# A nanobody against a DUF3197 protein, side chain by side chain

Our target was a DUF3197 domain-containing protein from the Terrabacteria group. The site in question combined a largely helical surface with neighbouring strands and loops.

The target sequence: MELVGTRGAPRETLADLKDALKGLSFDQAVVTLVTDWQDQRKNARYAVFVRDGSRHILTMDAFGPRFGPEGDDALREMVEWFQARGVTHFYESVFPPSEYSGLFELDGAEATALLVATANPADPLLYIRRGYTSRM

The starting nanobody: EVQVVESGGGLVQPGGSLRLSCAASGFSLSSSSIAMGWYRQAPGNQHERVAIILSSGRTIYPDSVKGRFTISRDNAKNTGYLQMNSLKSEDTAVYYCAAINVDSIVPKYWGQGTQVTVSS

Predicted complex (target, then binder):
Amino acid sequence: MELVGTRGAPRETLADLKDALKGLSFDQAVVTLVTDWQDQRKNARYAVFVRDGSRHILTMDAFGPRFGPEGDDALREMVEWFQARGVTHFYESVFPPSEYSGLFELDGAEATALLVATANPADPLLYIRRGYTSRM
Amino acid sequence: EVQVVESGGGLVQPGGSLRLSCAASGFSLSSSSIAMGWYRQAPGNQHERVAIILSSGRTIYPDSVKGRFTISRDNAKNTGYLQMNSLKSEDTAVYYCAAINVDSIVPKYWGQGTQVTVSS
């Protein structure tokens, strides 16, 4: 498990993620959006978990409307960036807010298993369209 | 072929208990890449996750069942279990188990479901 980015820093974290993914073949990549939106998506924070073979990359929580318009824009741009590169396997893992920060303290193998076990298929178009943060 | 089959559903009174089984074949539950989950679907509702057990043995429950339901597995029998105690009418649903391969692009293999009905 490679941890990348800085909590609450959407642009820095997106740049770090792109750098960590240099040279990756995206046709088999699996992208999981990791969130705590249980009450309202408009206050949600997101981290991103990327699996490609043996490579597992998890960002710090830096994306989504919790981090203002810049965080929301970075979430949309990140999903667009993956989709443009041919990623077709999108998932979403939802955690209670009280458990969310503990994800980043887990052993890498345990974090991977938990993130996969909690993941449900996600439609990337929901994150690309304007209005995502007000409705879903 | 990879398969899971649920059993142990039935009719039970409120406050009662029931134990569901999930028999696995075509793969080993002892594999470090395999987690197991229990899900339920009531008529007219979406699937609800009710328990997850990781290969490490760590378990996860939503608040609606925490303290009442216990997921476990027996690697020697290649079988997972869901112990359901203090059952309520709102627990009435079809219960599904899933084997979850954390290394697979499409990770979940579903069983056919078993009906649990809680009514007086």
């Amino acid at each position: 498990m490679e941890l990348v980015g800085t909590r609450g820093a959407p642009r820095e974290t997106l740049a770090d993620l792109k750098d960590a993914l240099k040279g990756l073949s995206f046709d088999q990549a699996v992208v999981t959006l990791v969130t705590d939106w249980q009450d309202q998506r408009k206050n949600a924070r997101y981290a991103v978990f990327v699996r490609d073979g043996s490579r597992h990359i998890l960002t710090m929580d830096a994306f989504g409307p919790r981090f203002g318009p810049e965080g929301d824009d970075a979430l949309r741009e990140m999903v667009e960036w993956f989709q443009a590169r041919g990623v077709t396997h999108f998932y979403e893992s939802v955690f209670p807010p009280s458990e969310y920060s503990g994800l980043f303290e887990l052993d890498g193998a345990e974090a991977t298993a938990l993130l996969v076990a909690t993941a449900n298929p996600a439609d990337p178009l929901l994150y690309i369209r304007r209005g995502y943060t007000s409705r879903m | 072929e990879v398969q899971v089959v649920e059993s142990g559903g039935g009719l039970v009174q409120p406050g009662g208990s029931l134990r569901l089984s999930c028999a696995a074949s075509g793969f080993s539950l002892s594999s470090s890449s395999i987690a197991m989950g229990w899900y339920r679907q009531a008529p007219g509702n979406q699937h609800e996750r009710v328990a997850i057990i990781l290969s490490s043995g760590r378990t996860i429950y939503p608040d609606s069942v925490k303290g009442r339901f216990t997921i476990s597995r027996d690697n020697a029998k290649n079988t997972g279990y869901l112990q359901m105690n203090s059952l309520k009418s709102e627990d009435t649903a079809v219960y599904y188990c899933a084997a979850i391969n954390v290394d697979s692009i499409v990770p979940k293999y579903w069983g056919q479901g078993t009906q649990v009905t809680v009514s007086s």

Every structure and binding effect here was computed, and only experiments could confirm them. Numbering runs sequentially along each chain rather than by an antibody scheme. Each variant was built on the best design so far, the current lead, and compared with it.

## The surface around target Ala117

The first variant combined I52W and D103E. Binder Ile52, in CDR2, rested against target Ala117, while binder Asp103, in CDR3, only grazed target Arg51. Where these replacements were made, predicted affinity dropped steeply. No reliable bound structure emerged. Tryptophan may have been too bulky, although the pair could not be separated.

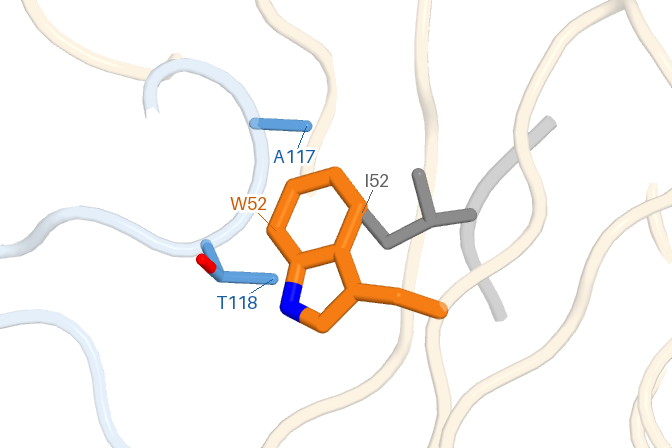
The I52W replacement near target Ala117 and Thr118, with the old side chain gray, the new one orange and target residues blue. The close-ups each come from a single predicted structure, whose polar contacts are dashed; the description keeps to bonds found in a majority of the models.

Next came I100W and P107M in CDR3, where binder Ile100 touched target Ala117 and binder Pro107 touched target Val116. Our model estimated that the pair greatly diminished binding. It could not place the nanobody with confidence, perhaps because of crowding by tryptophan or the loss of proline's rigidity.

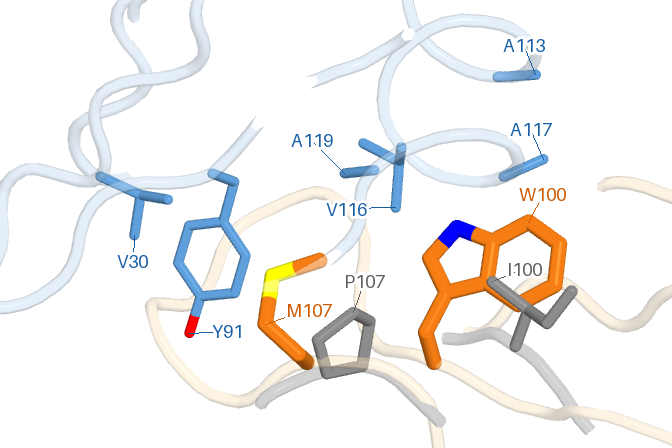
I100W and P107M, with target residues including Val116 and Ala117.

Another variant joined I52V, L54E and D103E. Besides the Ile52 and Asp103 contacts just described, this involved binder Leu54, which lay against target Ala113 and Leu114. The variant was predicted to associate far less readily than the current lead. Its placement was uncertain. A charge against nonpolar side chains could have been costly, but the other replacements may have contributed.

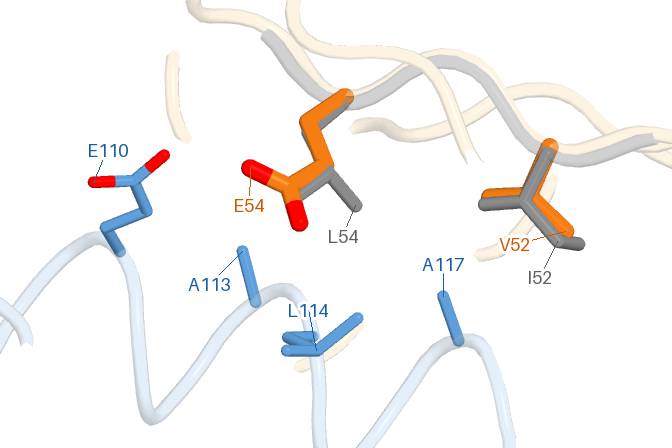
L54E and I52V laid onto the earlier design's pose, near target Ala113, Leu114 and Ala117.

Then I52F was tried alone, again changing the binder isoleucine facing target Ala117. With it in place, predicted binding fell sharply. No convincing complex formed, and this time a single replacement was responsible. The likely reading was that an aromatic ring did not fit so close to the helix, which would also account for the I52W result.

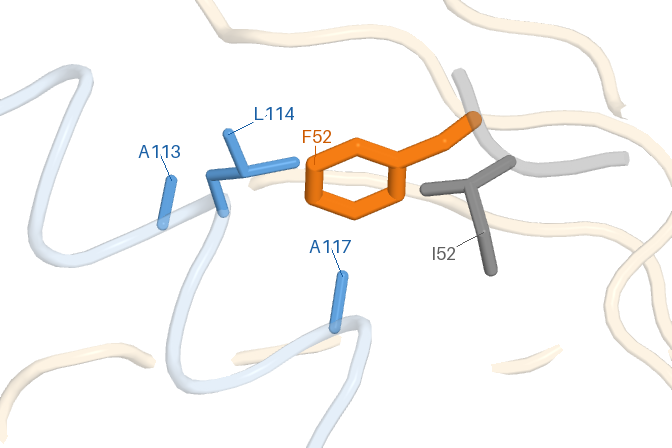
I52F beside target Ala113, Leu114 and Ala117.

## The loops facing target Glu110 and Arg51

R58K, I100G and V102I came together. Binder Arg58 formed a salt bridge with target Glu110, and binder Ile100 met target Ala117. Binder Val102 touched target Ala113 and Val116 and made a backbone hydrogen bond to target Arg51. Where all three were replaced, modelled affinity plunged. There was no dependable structure to inspect. Glycine removed a packing side chain and probably loosened the loop, making it a plausible but unproven cause.

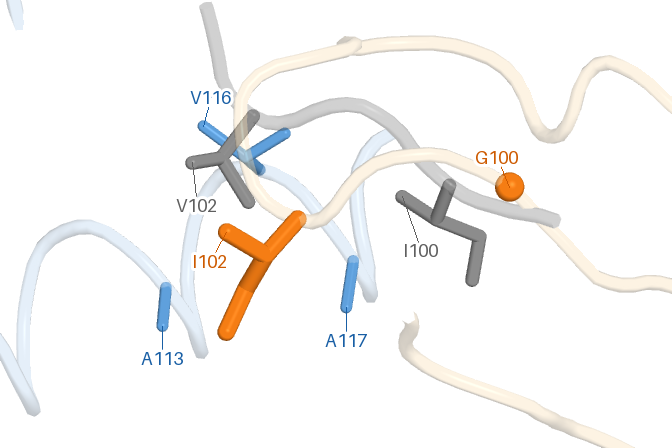
V102I and I100G near target Ala113, Val116 and Ala117.

N101E and S104Y followed. Binder Asn101 brushed target Val116, and binder Ser104 made a backbone hydrogen bond to target Arg51. Our model estimated that these replacements weakened binding severely. With no settled placement, the contacts offered no explanation.

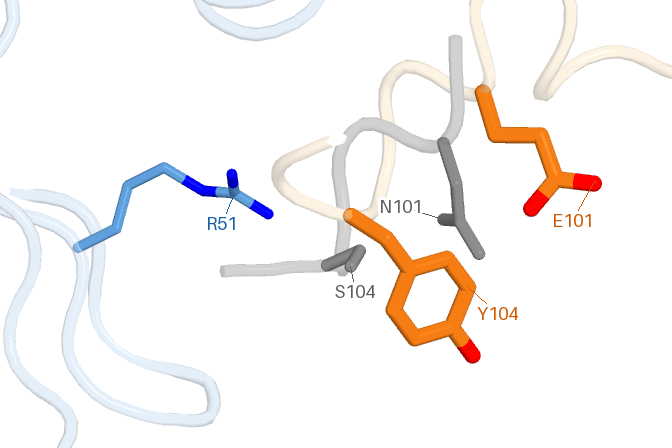
S104Y and N101E, shown with target Arg51.

The next pair was A35W and V106W. Binder Ala35, in CDR1, had no consistent target contact, and binder Val106 scarcely reached target Tyr91. This variant was expected to associate much less readily than the current lead, still the starting design. Its bound arrangement was unresolved. Perhaps at least one position had less spare room than its sparse contacts suggested.

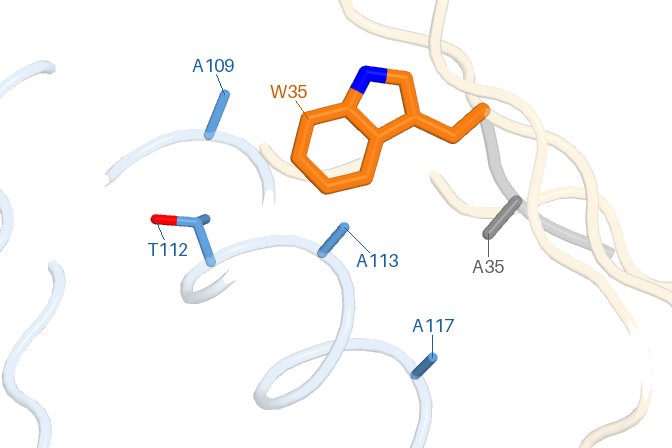
A35W with target Ala109, Thr112, Ala113 and Ala117.

V102I then returned alongside S104E. Both original binder residues made backbone hydrogen bonds to target Arg51, and the valine also met target Ala113 and Val116. With these replacements in place, predicted binding rose, and the variant became the current lead.

Binder Ile102 kept both nonpolar contacts, although its backbone bond was not seen in this structure, and binder Glu104 kept the bond to target Arg51. Isoleucine may have filled the space better, or glutamate may have benefited from the nearby positive charge, though no salt bridge appeared.

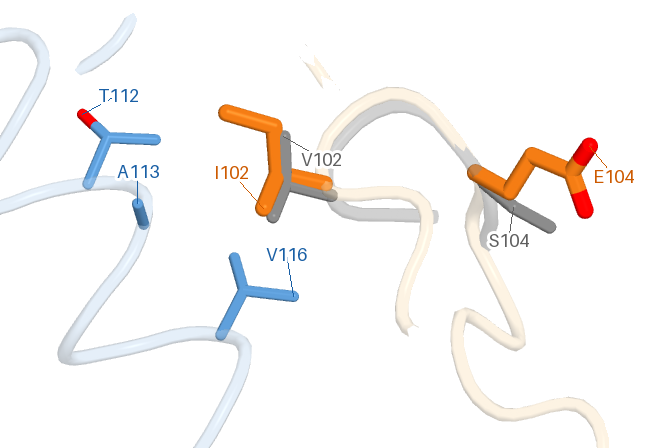
V102I and S104E, with target Thr112, Ala113 and Val116.

## The target strands and the interface rim

R58K and I105T were made on that lead. Binder Arg58 lay against target Glu110 and paired with its charge. Binder Ile105 nestled among target Gln28, Val30 and His89, with a backbone hydrogen bond to target Tyr91. Where these replacements were made, computed affinity declined.

Binder Lys58 only skimmed target Leu106 and Glu110. Binder Thr105 still touched target Val30 and His89 but lost the other interactions, and binder Ile102 traded target Val116 for Thr112. Both shorter side chains seemed to cover their partners less well.

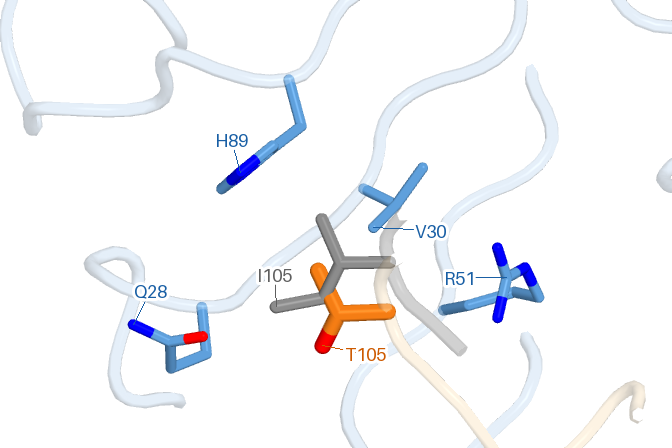
I105T among target Gln28, Val30, Arg51 and His89.

R58W and P107Y put aromatic rings in place of the binder arginine paired with target Glu110 and the binder proline against target Val116. Our model estimated a large loss of binding. It gave no trustworthy complex. As with P107M, losing proline might have disturbed CDR3, but neither variant isolated that change.

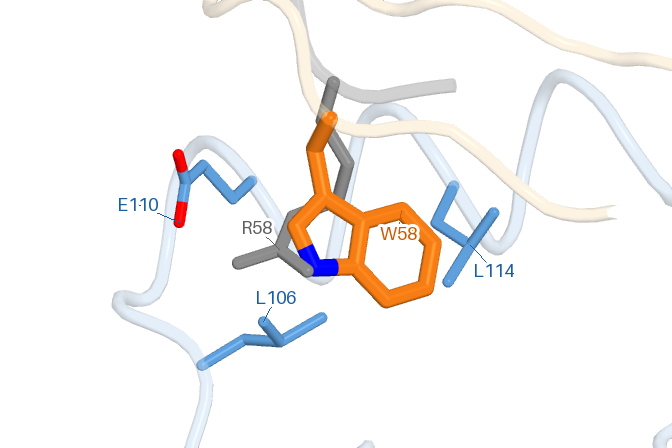
R58W near target Leu106, Glu110 and Leu114.

R58Y was then paired with K108E. The first altered the same salt bridge, while the second replaced binder Lys108, which hydrogen-bonded to the backbone of target Ala119. The variant was predicted to associate far less readily than the current lead. It could not be positioned reliably. Glutamate cannot donate a hydrogen bond to a backbone carbonyl as lysine can, which offered one possible explanation.

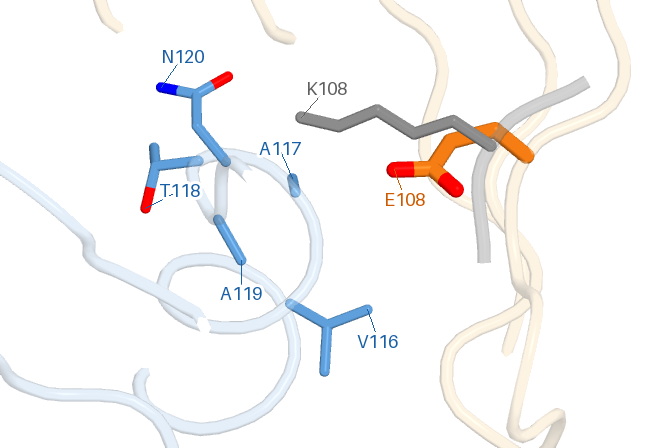
K108E beside target residues Val116 through Asn120.

V106D changed only the binder valine that lightly touched target Tyr91. With it in place, predicted binding stayed about level, and it was not carried forward. Binder Asp106 had no persistent target contact. The nanobody shifted, its Ile102 gaining target Thr112 and its Leu54 leaving target Leu114. The valine apparently contributed little.

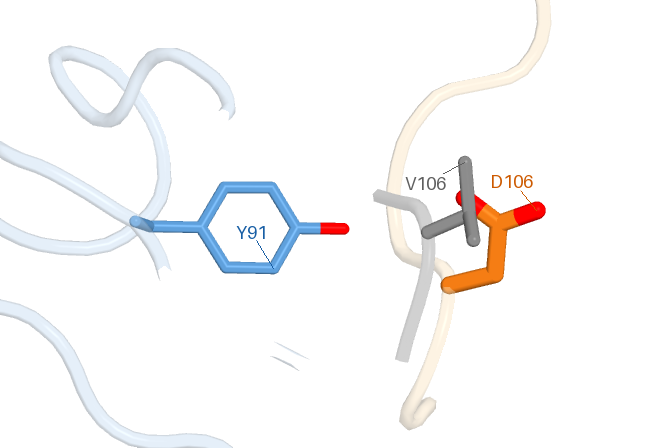
V106D, shown with target Tyr91.

## CDR2 along the target helix

Now consider R58Y, I60N and D103N together. Binder Arg58 paired with target Glu110, binder Ile60 leaned on target Leu114, and binder Asp103 grazed target Arg51. Where these replacements were made, predicted affinity climbed, and all three entered the current lead.

Binder Tyr58 lay against target Glu110, binder Asn60 stayed on target Leu114, and binder Asn103 lightly touched target Arg51, Gly53, Ser54 and His56. The binder's framework Arg49 gained a salt bridge to target Glu99, and its Ile102 reached target Thr112. Meanwhile, binder Leu54 left target Leu114, and binder Ser56 lost a hydrogen bond to target Glu110.

The new salt bridge may have offset the old one, though no single replacement could take the credit. Since tyrosine was acceptable here, K108E became the stronger suspect in the earlier pairing.

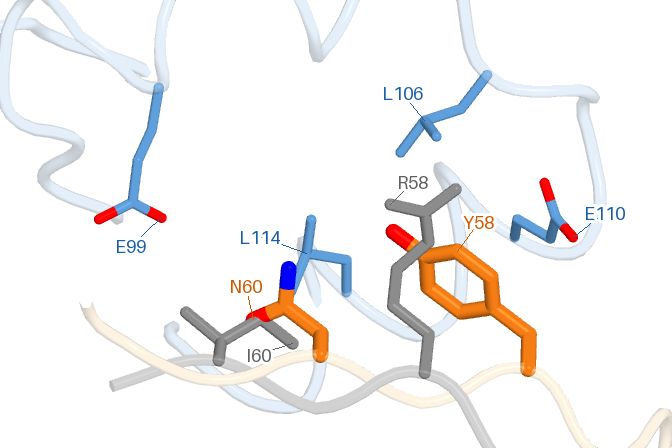
I60N and R58Y with target Glu99, Leu106, Glu110 and Leu114.

L54K and Y58M came next. Binder Leu54 now touched target Glu110 and Ala113, and binder Tyr58 shared that glutamate. Our model estimated that the pair diminished binding. Binder Met58 still met target Glu110, but binder Lys54 kept only target Ala113, forming no salt bridge. Binder Lys108 also lost its packing against target Ala117. Leucine and tyrosine perhaps offered better-shaped surfaces than these flexible chains.

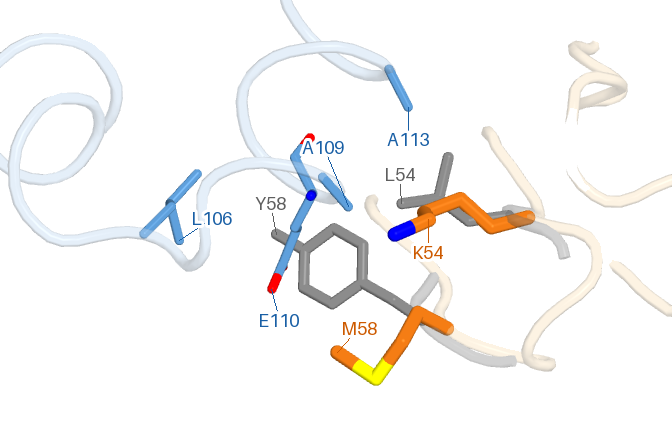
L54K and Y58M near target Leu106, Ala109, Glu110 and Ala113.

## CDR3 and its neighbouring loops

E104Q and I105H altered the binder glutamate whose backbone bonded to target Arg51 and the binder isoleucine seated among target Gln28, Val30 and His89. This variant was predicted to associate much less readily than the current lead.

Binder Gln104 hardly reached target Arg51. Binder His105 hydrogen-bonded to target Gln28 and, through the backbone, to Arg51, but lost target Val30, His89 and Tyr91. Some contacts appeared elsewhere, yet binder Arg49 lost its salt bridge, binder Tyr58 its packing and binder Ile102 a backbone bond to target Arg51 that the lead had regained. The new polar bonds apparently could not make up for those losses.

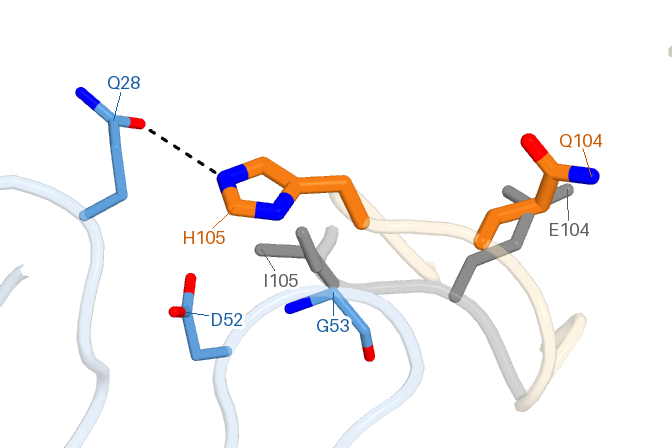
I105H and E104Q near target Gln28, Asp52 and Gly53, with the old binder laid onto the new pose.

A35V revisited the binder's CDR1 alanine, which lacked a stable target contact. With valine in place, computed binding rose, and this variant became the current lead. Binder Val35 now touched target Ala113. A modest increase in size probably closed a gap, one that the earlier tryptophan may have overfilled.

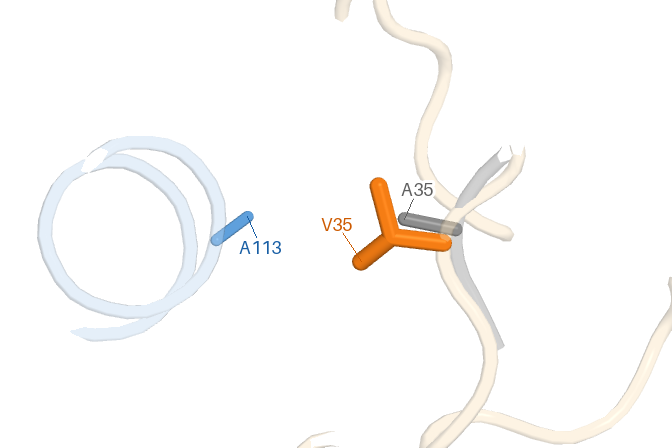
A35V beside target Ala113.

N60I, E104D and P107W were then combined. Binder Asn60 touched target Leu114, binder Glu104 made its backbone bond to target Arg51, and binder Pro107 met target Val116. Where these replacements were made, predicted affinity dropped heavily.

The nanobody shifted. Its Ile60 reached target Phe95, Glu99 and Leu114, but its Asp104 and Trp107 held no lasting contacts. In the binder framework, Tyr39 lost a hydrogen bond to the backbone of target Ala117, and Arg49 exchanged its salt bridge for other contacts. Disruption of CDR3 plausibly outweighed the added packing.

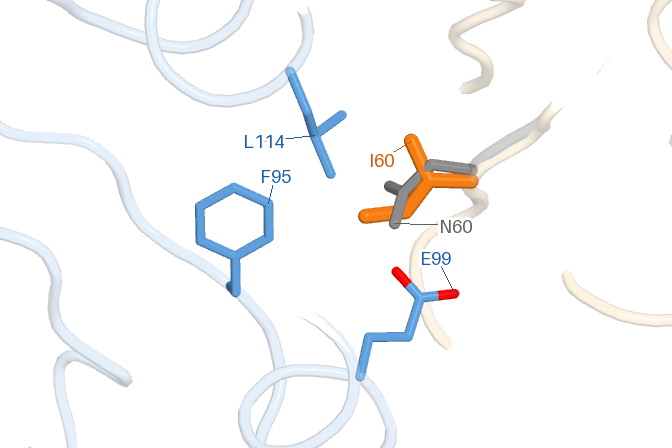
N60I near target Phe95, Glu99 and Leu114, with the old binder laid onto the new pose.

## The whole interface

The best design was the A35V variant, which also carried R58Y, I60N, V102I, D103N and S104E. It was predicted to bind far better than the starting nanobody, with a confidently modelled interface.

Its sequence: EVQVVESGGGLVQPGGSLRLSCAASGFSLSSSSIVMGWYRQAPGNQHERVAIILSSGYTNYPDSVKGRFTISRDNAKNTGYLQMNSLKSEDTAVYYCAAININEIVPKYWGQGTQVTVSS

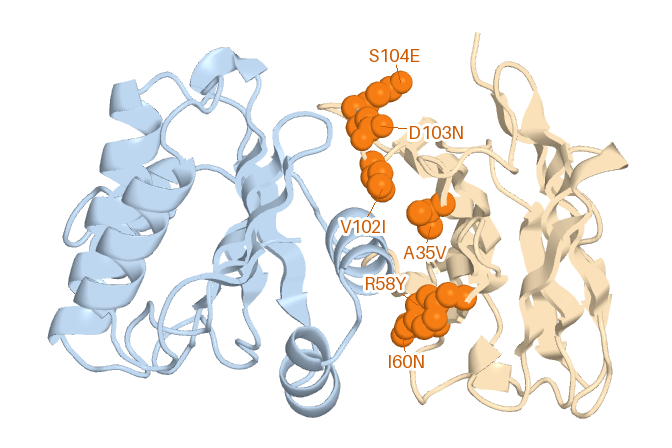
The whole final complex, with the target pale blue, the binder pale orange and side chains that differ from the start as orange spheres.

So what did this target want? Along its helix from Ala109 to Ala117, the predictions favoured aliphatic binder side chains: Val35, Ile52, Leu54, Ile100 and Ile102, together with Pro107. At the strands, they favoured nonpolar binder Ile105 against target Val30 and His89, with CDR3 backbone hydrogen bonds to target Arg51 and Tyr91. Glutamate at binder position 104 preserved that backbone bonding.

Around this core, the favoured design set binder Tyr58 against target Glu110, binder Asn60 against target Leu114, and binder Arg49 in a salt bridge with target Glu99. Binder Tyr39 and Lys108 supplied hydrogen bonds to the target backbone.

The predictions argued most directly against an aromatic ring at binder position 52. More tentatively, because those replacements came in groups, they discouraged tryptophan at binder positions 35 and 100, glycine at 100, charge at 54, polar residues at 105, replacing Pro107 and reversing the charge of Lys108. Overall, they favoured a close fit made from modestly sized side chains, with the CDR3 backbone bonds kept intact.